The target was the bacterial protein HicA.

Target sequence: MNSKQRKTLEAIFTSPVNGNLEWARIEALFVAVGCRVIEGHGSSVAFEKDGLRAYFHRPHPQKEALKYRVRLAREHLEKLGVTP

Starting minibinder sequence: SAEAREAKKLSNFIVDFMEQLVENLARMSKEEADAMIEAMKEQLEEDQKLLEKYQAKEVVEKYKKLKYAIVEEKDPEKSIKAFKEFKKAYLKNQ

Predicted starting complex, target first:
């Protein structure tokens, strides 16, 4: 995991939740920790590793993840055993 | 066929996505639930169009009831109940 990915991981676990974190950084982190990307219809996407799958809609047209996506991303990482 | 396999895969994705959605809405604050619903309204309409193309009318009608419970009523208990009916109809019609 590189320095940028580690900063993203730290940001996801920071309180209070940062809704301004860019979604592209979160998605890149999921890939970096070994999730496979499962494309749905439209903006729908899922990230799967070790039989655990989390579903998201990519934000459009905004780049920011919003607080709810950051919270869901943190939960997925926790289930995968990935913490700062 | 290749089209039929892709349609099935996308429909399965929608069913699984909707299960996670209703579970998340039931445990979110009202503020976060409203933000999530607003962010995905367009996708819920696009998913409906996909289901209308590939699925039996019963499946589509149950999806519409589910979408109404989520988007208009914003009632987590009704949304979970509507999801169970949608999934039941989906499985019956495969």
């Amino acid at each position: 995991m590189n320095s940028k990915q580690r900063k993203t991981l730290e940001a996801i676990f920071t309180s209070p939740v940062n809704g301004n974190l860019e979604w592209a950084r979160i998605e890149a982190l999921f890939v970096a920790v070994g999730c496979r990307v499962i494309e749905g219809h439209g903006s729908s996407v899922a990230f799967e590793k070790d039989g655990l799958r989390a579903y998201f809609h990519r934000p459009h047209p905004q780049k920011e993840a919003l607080k709810y996506r950051v919270r869901l991303a943190r939960e997925h990482l926790e289930k995968l055993g990935v913490t700062p | 066929s290749a089209e039929a396999r892709e349609a099935k895969k996308l429909s399965n994705f929608i069913v699984d996505f909707m299960e996670q959605l209703v579970e998340n809405l039931a445990r979110m604050s009202k503020e976060e639930a409203d933000a999530m619903i607003e962010a995905m309204k367009e996708q819920l309409e696009e998913d409906q169009k996909l289901l209308e193309k590939y699925q039996a009318k019963e499946v589509v009608e149950k999806y519409k009831k589910l979408k109404y419970a989520i988007v208009e009523e914003k009632d987590p208990e009704k949304s979970i109940k509507a999801f169970k009916e949608f999934k039941k109809a989906y499985l019956k019609n495969q």

All structures and binding changes were computed from predicted interfaces rather than measured.

## Step 1: Q20R

The Q20R variant was predicted to bind far less tightly than its parent, the starting design, and was dropped. In binder helix 1, Q20 had rested against target Y55 and hydrogen-bonded to its backbone. The variant could not be placed reliably, perhaps because the longer, charged arginine fitted poorly against this target strand.

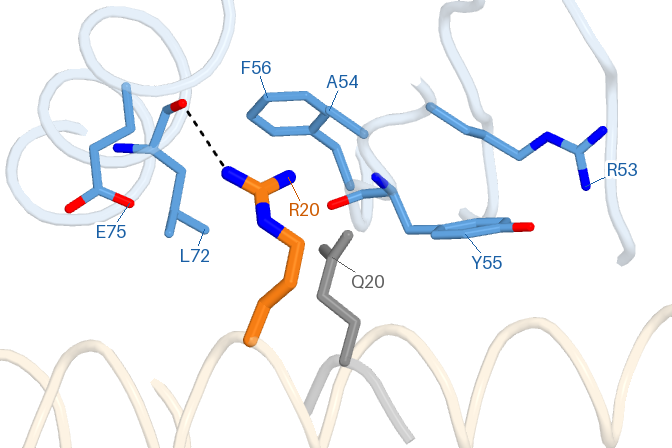
Q20R near target R53, A54, Y55 and F56, with the old side chain gray, the new one orange and target residues blue. Dashes in these pictures mark polar contacts in a single prediction; some don't hold up in repeat predictions, and the text doesn't count them.

## Step 2: E32K and A35S

With E32K and A35S in helix 2, estimated affinity was far lower, and the parent was retained. Binder E32 had formed a salt bridge with target R71, whereas K32 set a positive charge beside it. Binder S35 lacked alanine's faint contact with target Y68, and the pose shifted. Charge repulsion was a plausible cause, although neither replacement was tested alone.

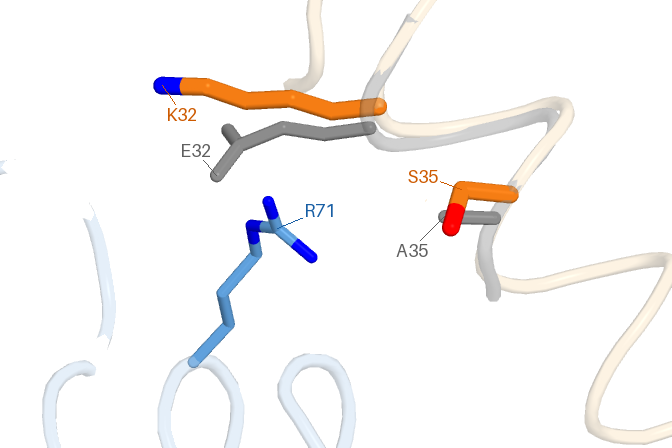
E32K and A35S near target R71, with the parent overlaid on the variant's pose.

## Step 3: F13V

Introduced into helix 1, F13V severely compromised predicted affinity and was rejected. Binder F13 had spread across target I38, E39, G40, S44, V45, A46 and Y55. No dependable binding geometry emerged with valine, which was probably too short to cover this largely strand-built surface.

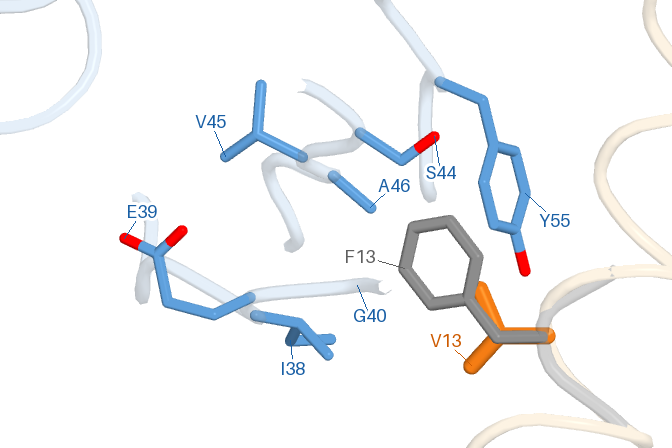
F13V overlaid on the parent's pose, with target I38 to G40, S44 to A46 and Y55.

## Step 4: D47G

Taken alone, D47G was expected to weaken binding greatly, and it was discarded. D47, in binder helix 2, had only grazed target H41, yet the variant's placement was uncertain. So slight a contact did not explain the loss; the flexibility of glycine may have destabilized the helix.

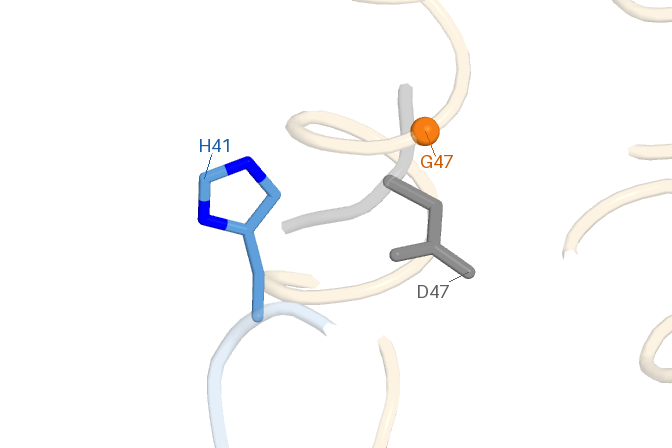
D47G beside target H41.

## Step 5: L50F

The L50F variant's affinity was estimated to be far higher, and it became the parent. Both side chains lay against target H41 from helix 2. Elsewhere, binder D47 gained a hydrogen bond to H41, and binder F17 reached target F56. The benefit may therefore have come from small adjustments across this particular interface more than from the ring itself.

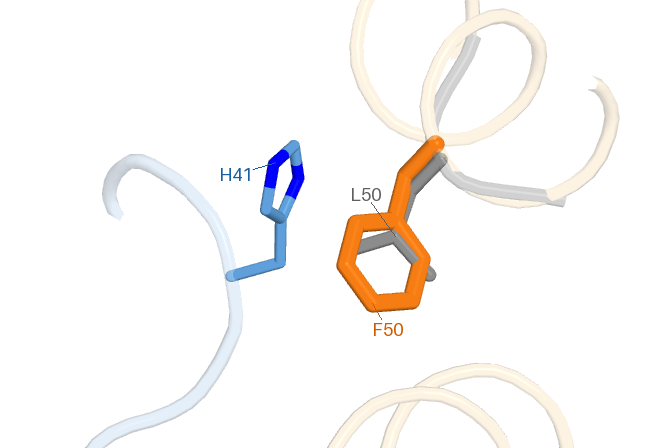
L50F beside target H41.

## Step 6: E32D

Introducing E32D improved predicted affinity, and the replacement was carried forward. Binder D32 preserved the contact and salt bridge with target R71 and also met target Y68. The shorter acid presumably let helix 2 sit more snugly against the target helix while keeping opposite charges paired.

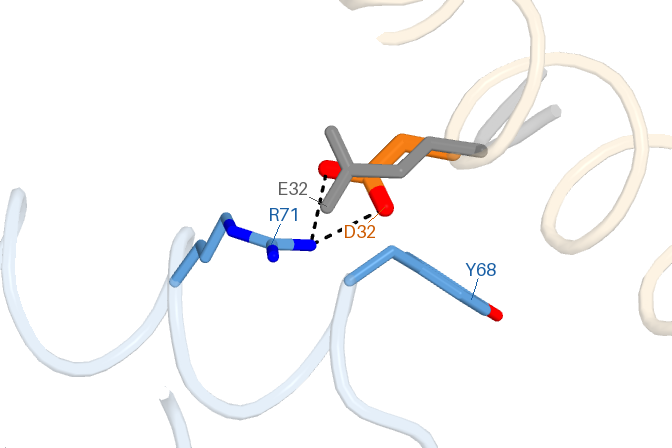
E32D with target Y68 and R71.

## Step 7: F13M and N24L

The variant combining F13M and N24L in helix 1 was modelled as binding far less tightly and was dropped. Of the target surface covered by binder F13, methionine retained only A46 and Y55. Binder L24 leaned on target R71 and L72, where asparagine had merely brushed L72, and the pose shifted. Loss of the broad ring was a likely cause, consistent with step 3, but N24L may have contributed.

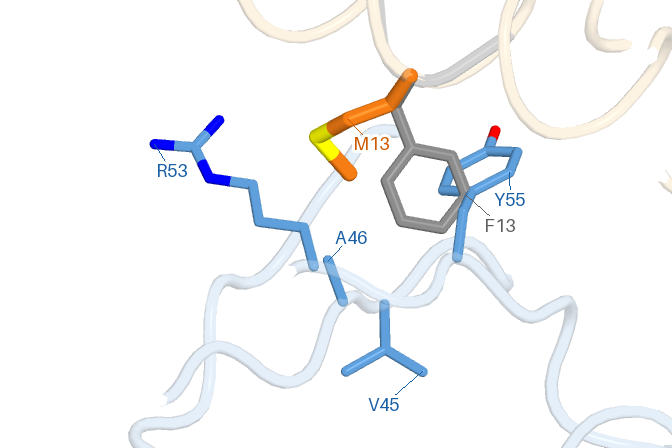
F13M with target V45, A46, R53 and Y55, the parent overlaid on the variant's pose.

## Step 8: L10S and I14M

With L10S and I14M, estimated affinity was close to that of the parent, which was kept. In binder helix 1, L10 had contacted target G40 and I14 had skimmed target H41. Neither new side chain engaged the target consistently, suggesting that those contacts were peripheral.

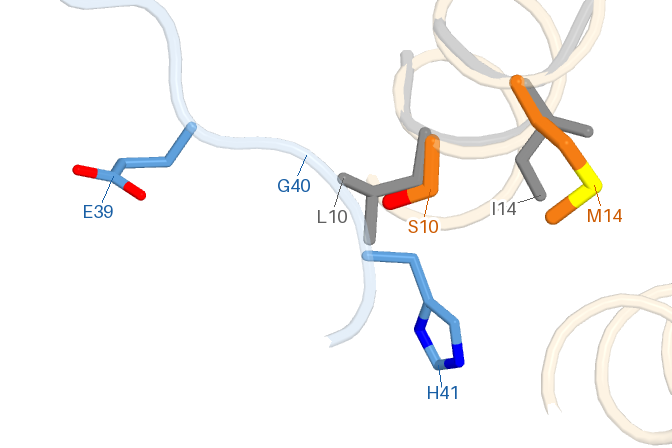
L10S and I14M near target E39, G40 and H41.

## Step 9: K9R and M36L

Together, K9R and M36L improved computed affinity, and both entered the parent. In helix 1, R9 hydrogen-bonded to the backbone of target E39, whereas lysine had made no lasting contact. In helix 2, L36 kept methionine's contact with target Y68 but lost L72. Binder L10 and A35 gained contacts with target H41 and Y68, respectively. Either the added hydrogen bond or a closer fit around Y68 could have been responsible.

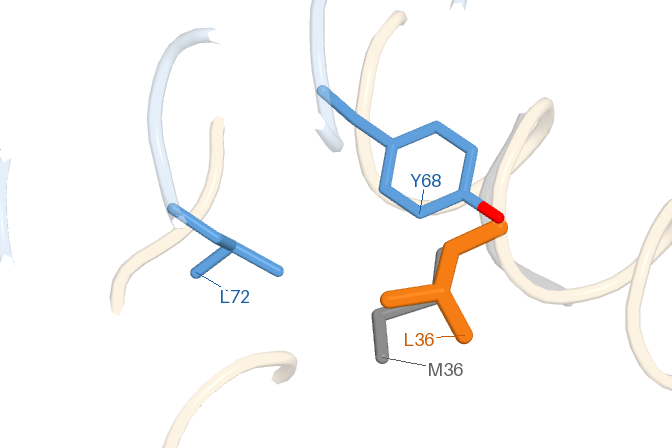
M36L with target Y68 and L72.

## Step 10: N24R

The N24R variant was predicted to bind about as tightly as the parent and was not adopted. From helix 1, arginine made fuller contact with target L72 and hydrogen-bonded to the backbone of target Y55. Binder M40, however, lost contact with target H57, which may have offset these gains.

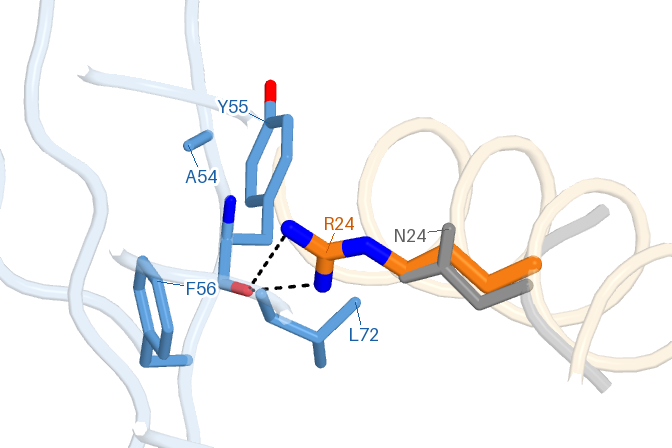
N24R with target A54, Y55, F56 and L72.

## Step 11: E46Q and F50L

With E46Q and F50L in helix 2, estimated affinity changed little, and the parent stood. Binder Q46, like glutamate, only brushed target H41 and G42, while L50 maintained contact with H41. The contacts did not explain why undoing the replacement from step 5 carried no evident cost.

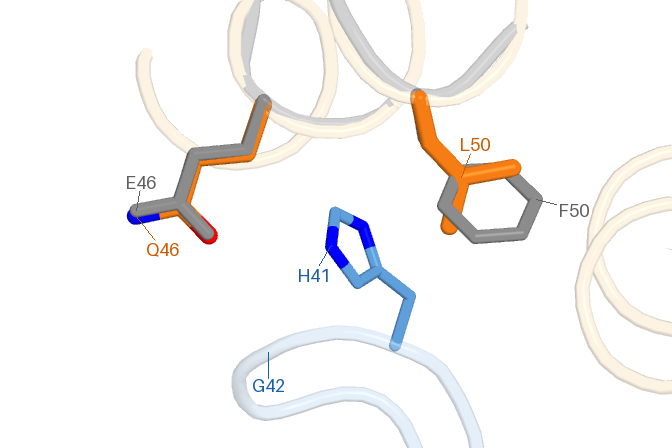
E46Q and F50L near target H41 and G42.

## Step 12: E46D

Introducing E46D conserved predicted affinity, leaving the parent unchanged. The shorter acid stayed marginally in touch with target H41 and no longer reached G42. Binder position 46 apparently contributed little at this edge of the interface.

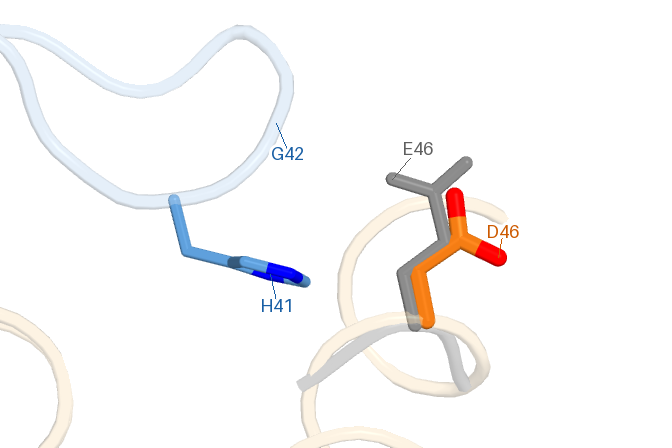
E46D near target H41 and G42.

## Step 13: R27N

Taken alone, R27N was expected to leave binding about as tight, and it was not retained. This helix 1 replacement removed a salt bridge with target E75. Binder M28 also lost target Y68, while binder Q20 gained target A54. The bridge seemed dispensable, perhaps because water competed effectively for both charges.

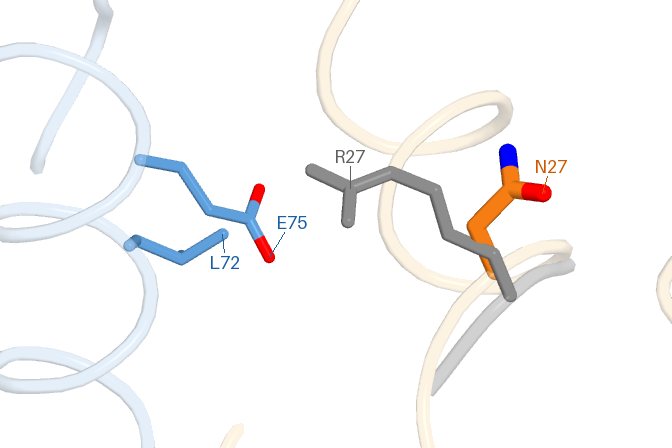
R27N near target L72 and E75.

## Step 14: F50L

The F50L variant's affinity was estimated to be close to the parent's, and F50 stayed. Either residue rested against target H41. As in step 11, the ring's earlier advantage was absent, possibly because the replacements since acquired at binder positions 9, 32 and 36 had made it redundant.

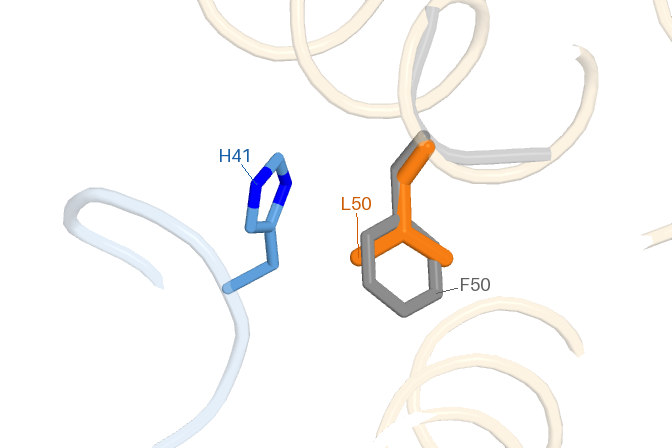
F50L beside target H41.

## Step 15: E46W

Introduced into helix 2, E46W conserved computed affinity and was not carried forward. Tryptophan lay against target H41 and G42, which glutamate had scarcely reached. The similar results for glutamine, aspartate and tryptophan suggested that neither charge nor size mattered much here.

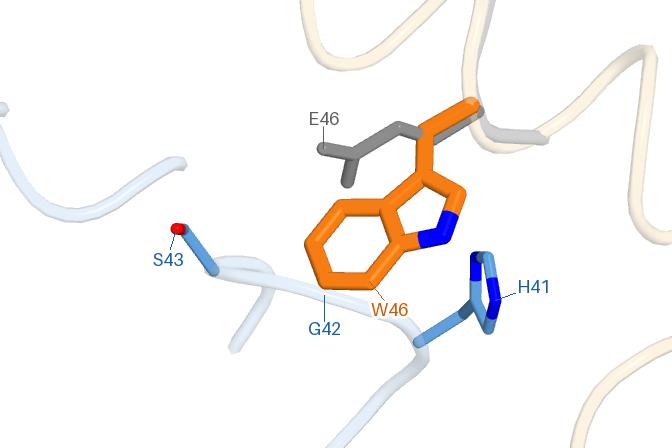
E46W with target H41, G42 and S43.

## Step 16: L36Y

The L36Y variant was modelled as binding about as tightly as the parent, which was kept. Binder Y36 touched target L72 as well as Y68, but neighbouring binder A35 lost its contact with Y68. The larger side chain appeared to trade one contact for another.

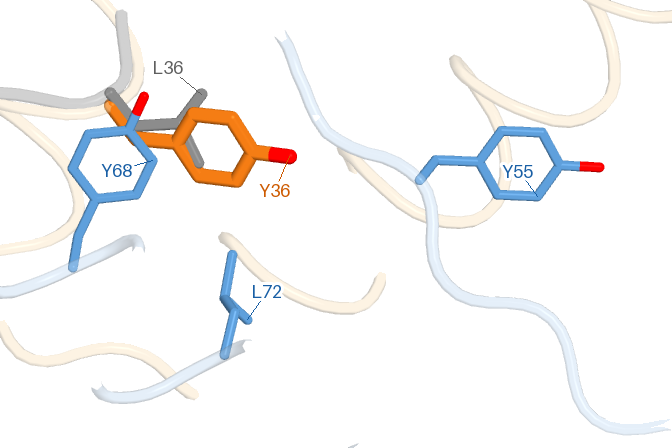
L36Y with target Y55, Y68 and L72.

## Step 17: F13V and F17Y

With F13V and F17Y in helix 1, estimated affinity was far lower, and both were rejected. Binder V13 made only glancing contact with target G40, S44 and Y55. Binder Y17 kept target Y55 and hydrogen-bonded to H57, but gave up S44 and F56. Given step 3, F13V was probably sufficient for the loss; the separate effect of F17Y remained unknown.

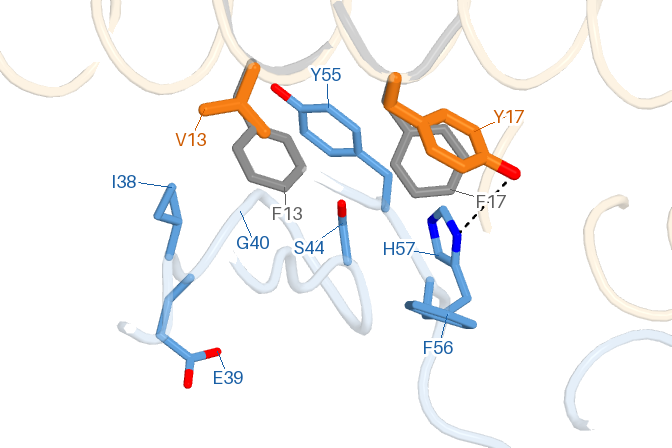
F13V and F17Y with target I38 to G40, S44 and Y55 to H57.

## Step 18: Q20F and D32I

Together, Q20F and D32I severely compromised predicted affinity and were discarded. Binder F20 contacted target A54, Y55 and L72 but could not reproduce glutamine's hydrogen bonds to the backbone of R53 and Y55. Binder I32 kept target Y68 but lost the salt bridge with R71. Nonpolar contact apparently could not substitute for these polar interactions, although each replacement's share was unresolved.

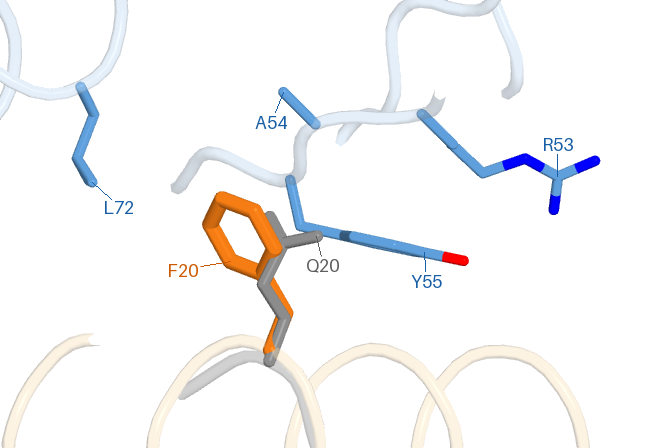
Q20F with target R53, A54, Y55 and L72.

## Step 19: I14L

The I14L variant was predicted to bind about as tightly as the parent and was not adopted. Leucine lost isoleucine's marginal contact with target H41. As in step 8, this helix 1 position seemed to contribute little.

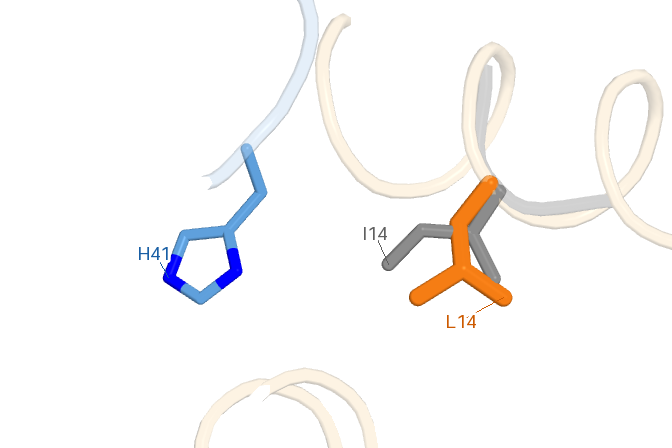
I14L near target H41.

## Final design and target preferences

The best design was the step 9 variant, carrying K9R, E32D, M36L and L50F. Its interface was modelled with confidence, and its predicted binding was far stronger than that of the starting design.

Final sequence: SAEAREAKRLSNFIVDFMEQLVENLARMSKEDADALIEAMKEQLEEDQKFLEKYQAKEVVEKYKKLKYAIVEEKDPEKSIKAFKEFKKAYLKNQ

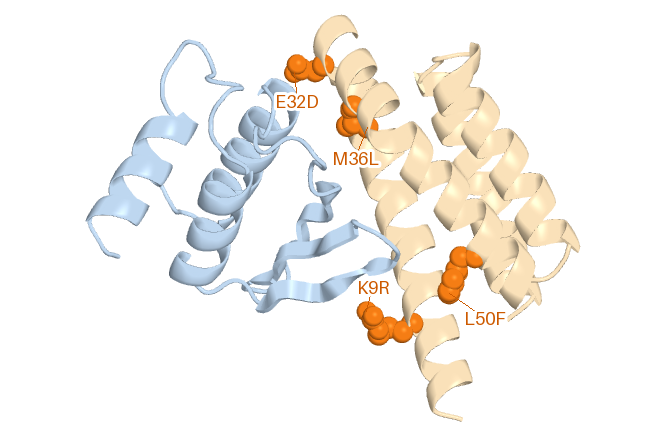
The final complex, with HicA pale blue, the binder pale orange and side chains that differ from the start as orange spheres.

In binder helix 1, the predictions favored a broad aromatic side chain at position 13, covering target I38 to G40, S44 to A46 and Y55, and a glutamine at position 20 to hydrogen-bond with the target backbone at R53 and Y55. In helix 2, they favored an acid at position 32, preferably aspartate, opposite target R71. Arginine at binder position 9 and leucine at 36 were favored as a pair, with tyrosine also tolerated at 36.

Beside target H41, the predictions favored keeping binder D47, while phenylalanine at position 50 outperformed leucine only in the starting background. Binder positions 10, 14, 27 and 46 tolerated the replacements tried, and added contacts from binder R24 or W46 brought no predicted gain. The predictions argued against a smaller side chain at 13, arginine at 20 and glycine at 47 and, on the evidence of paired replacements only, against lysine at 32 or nonpolar residues at both 20 and 32.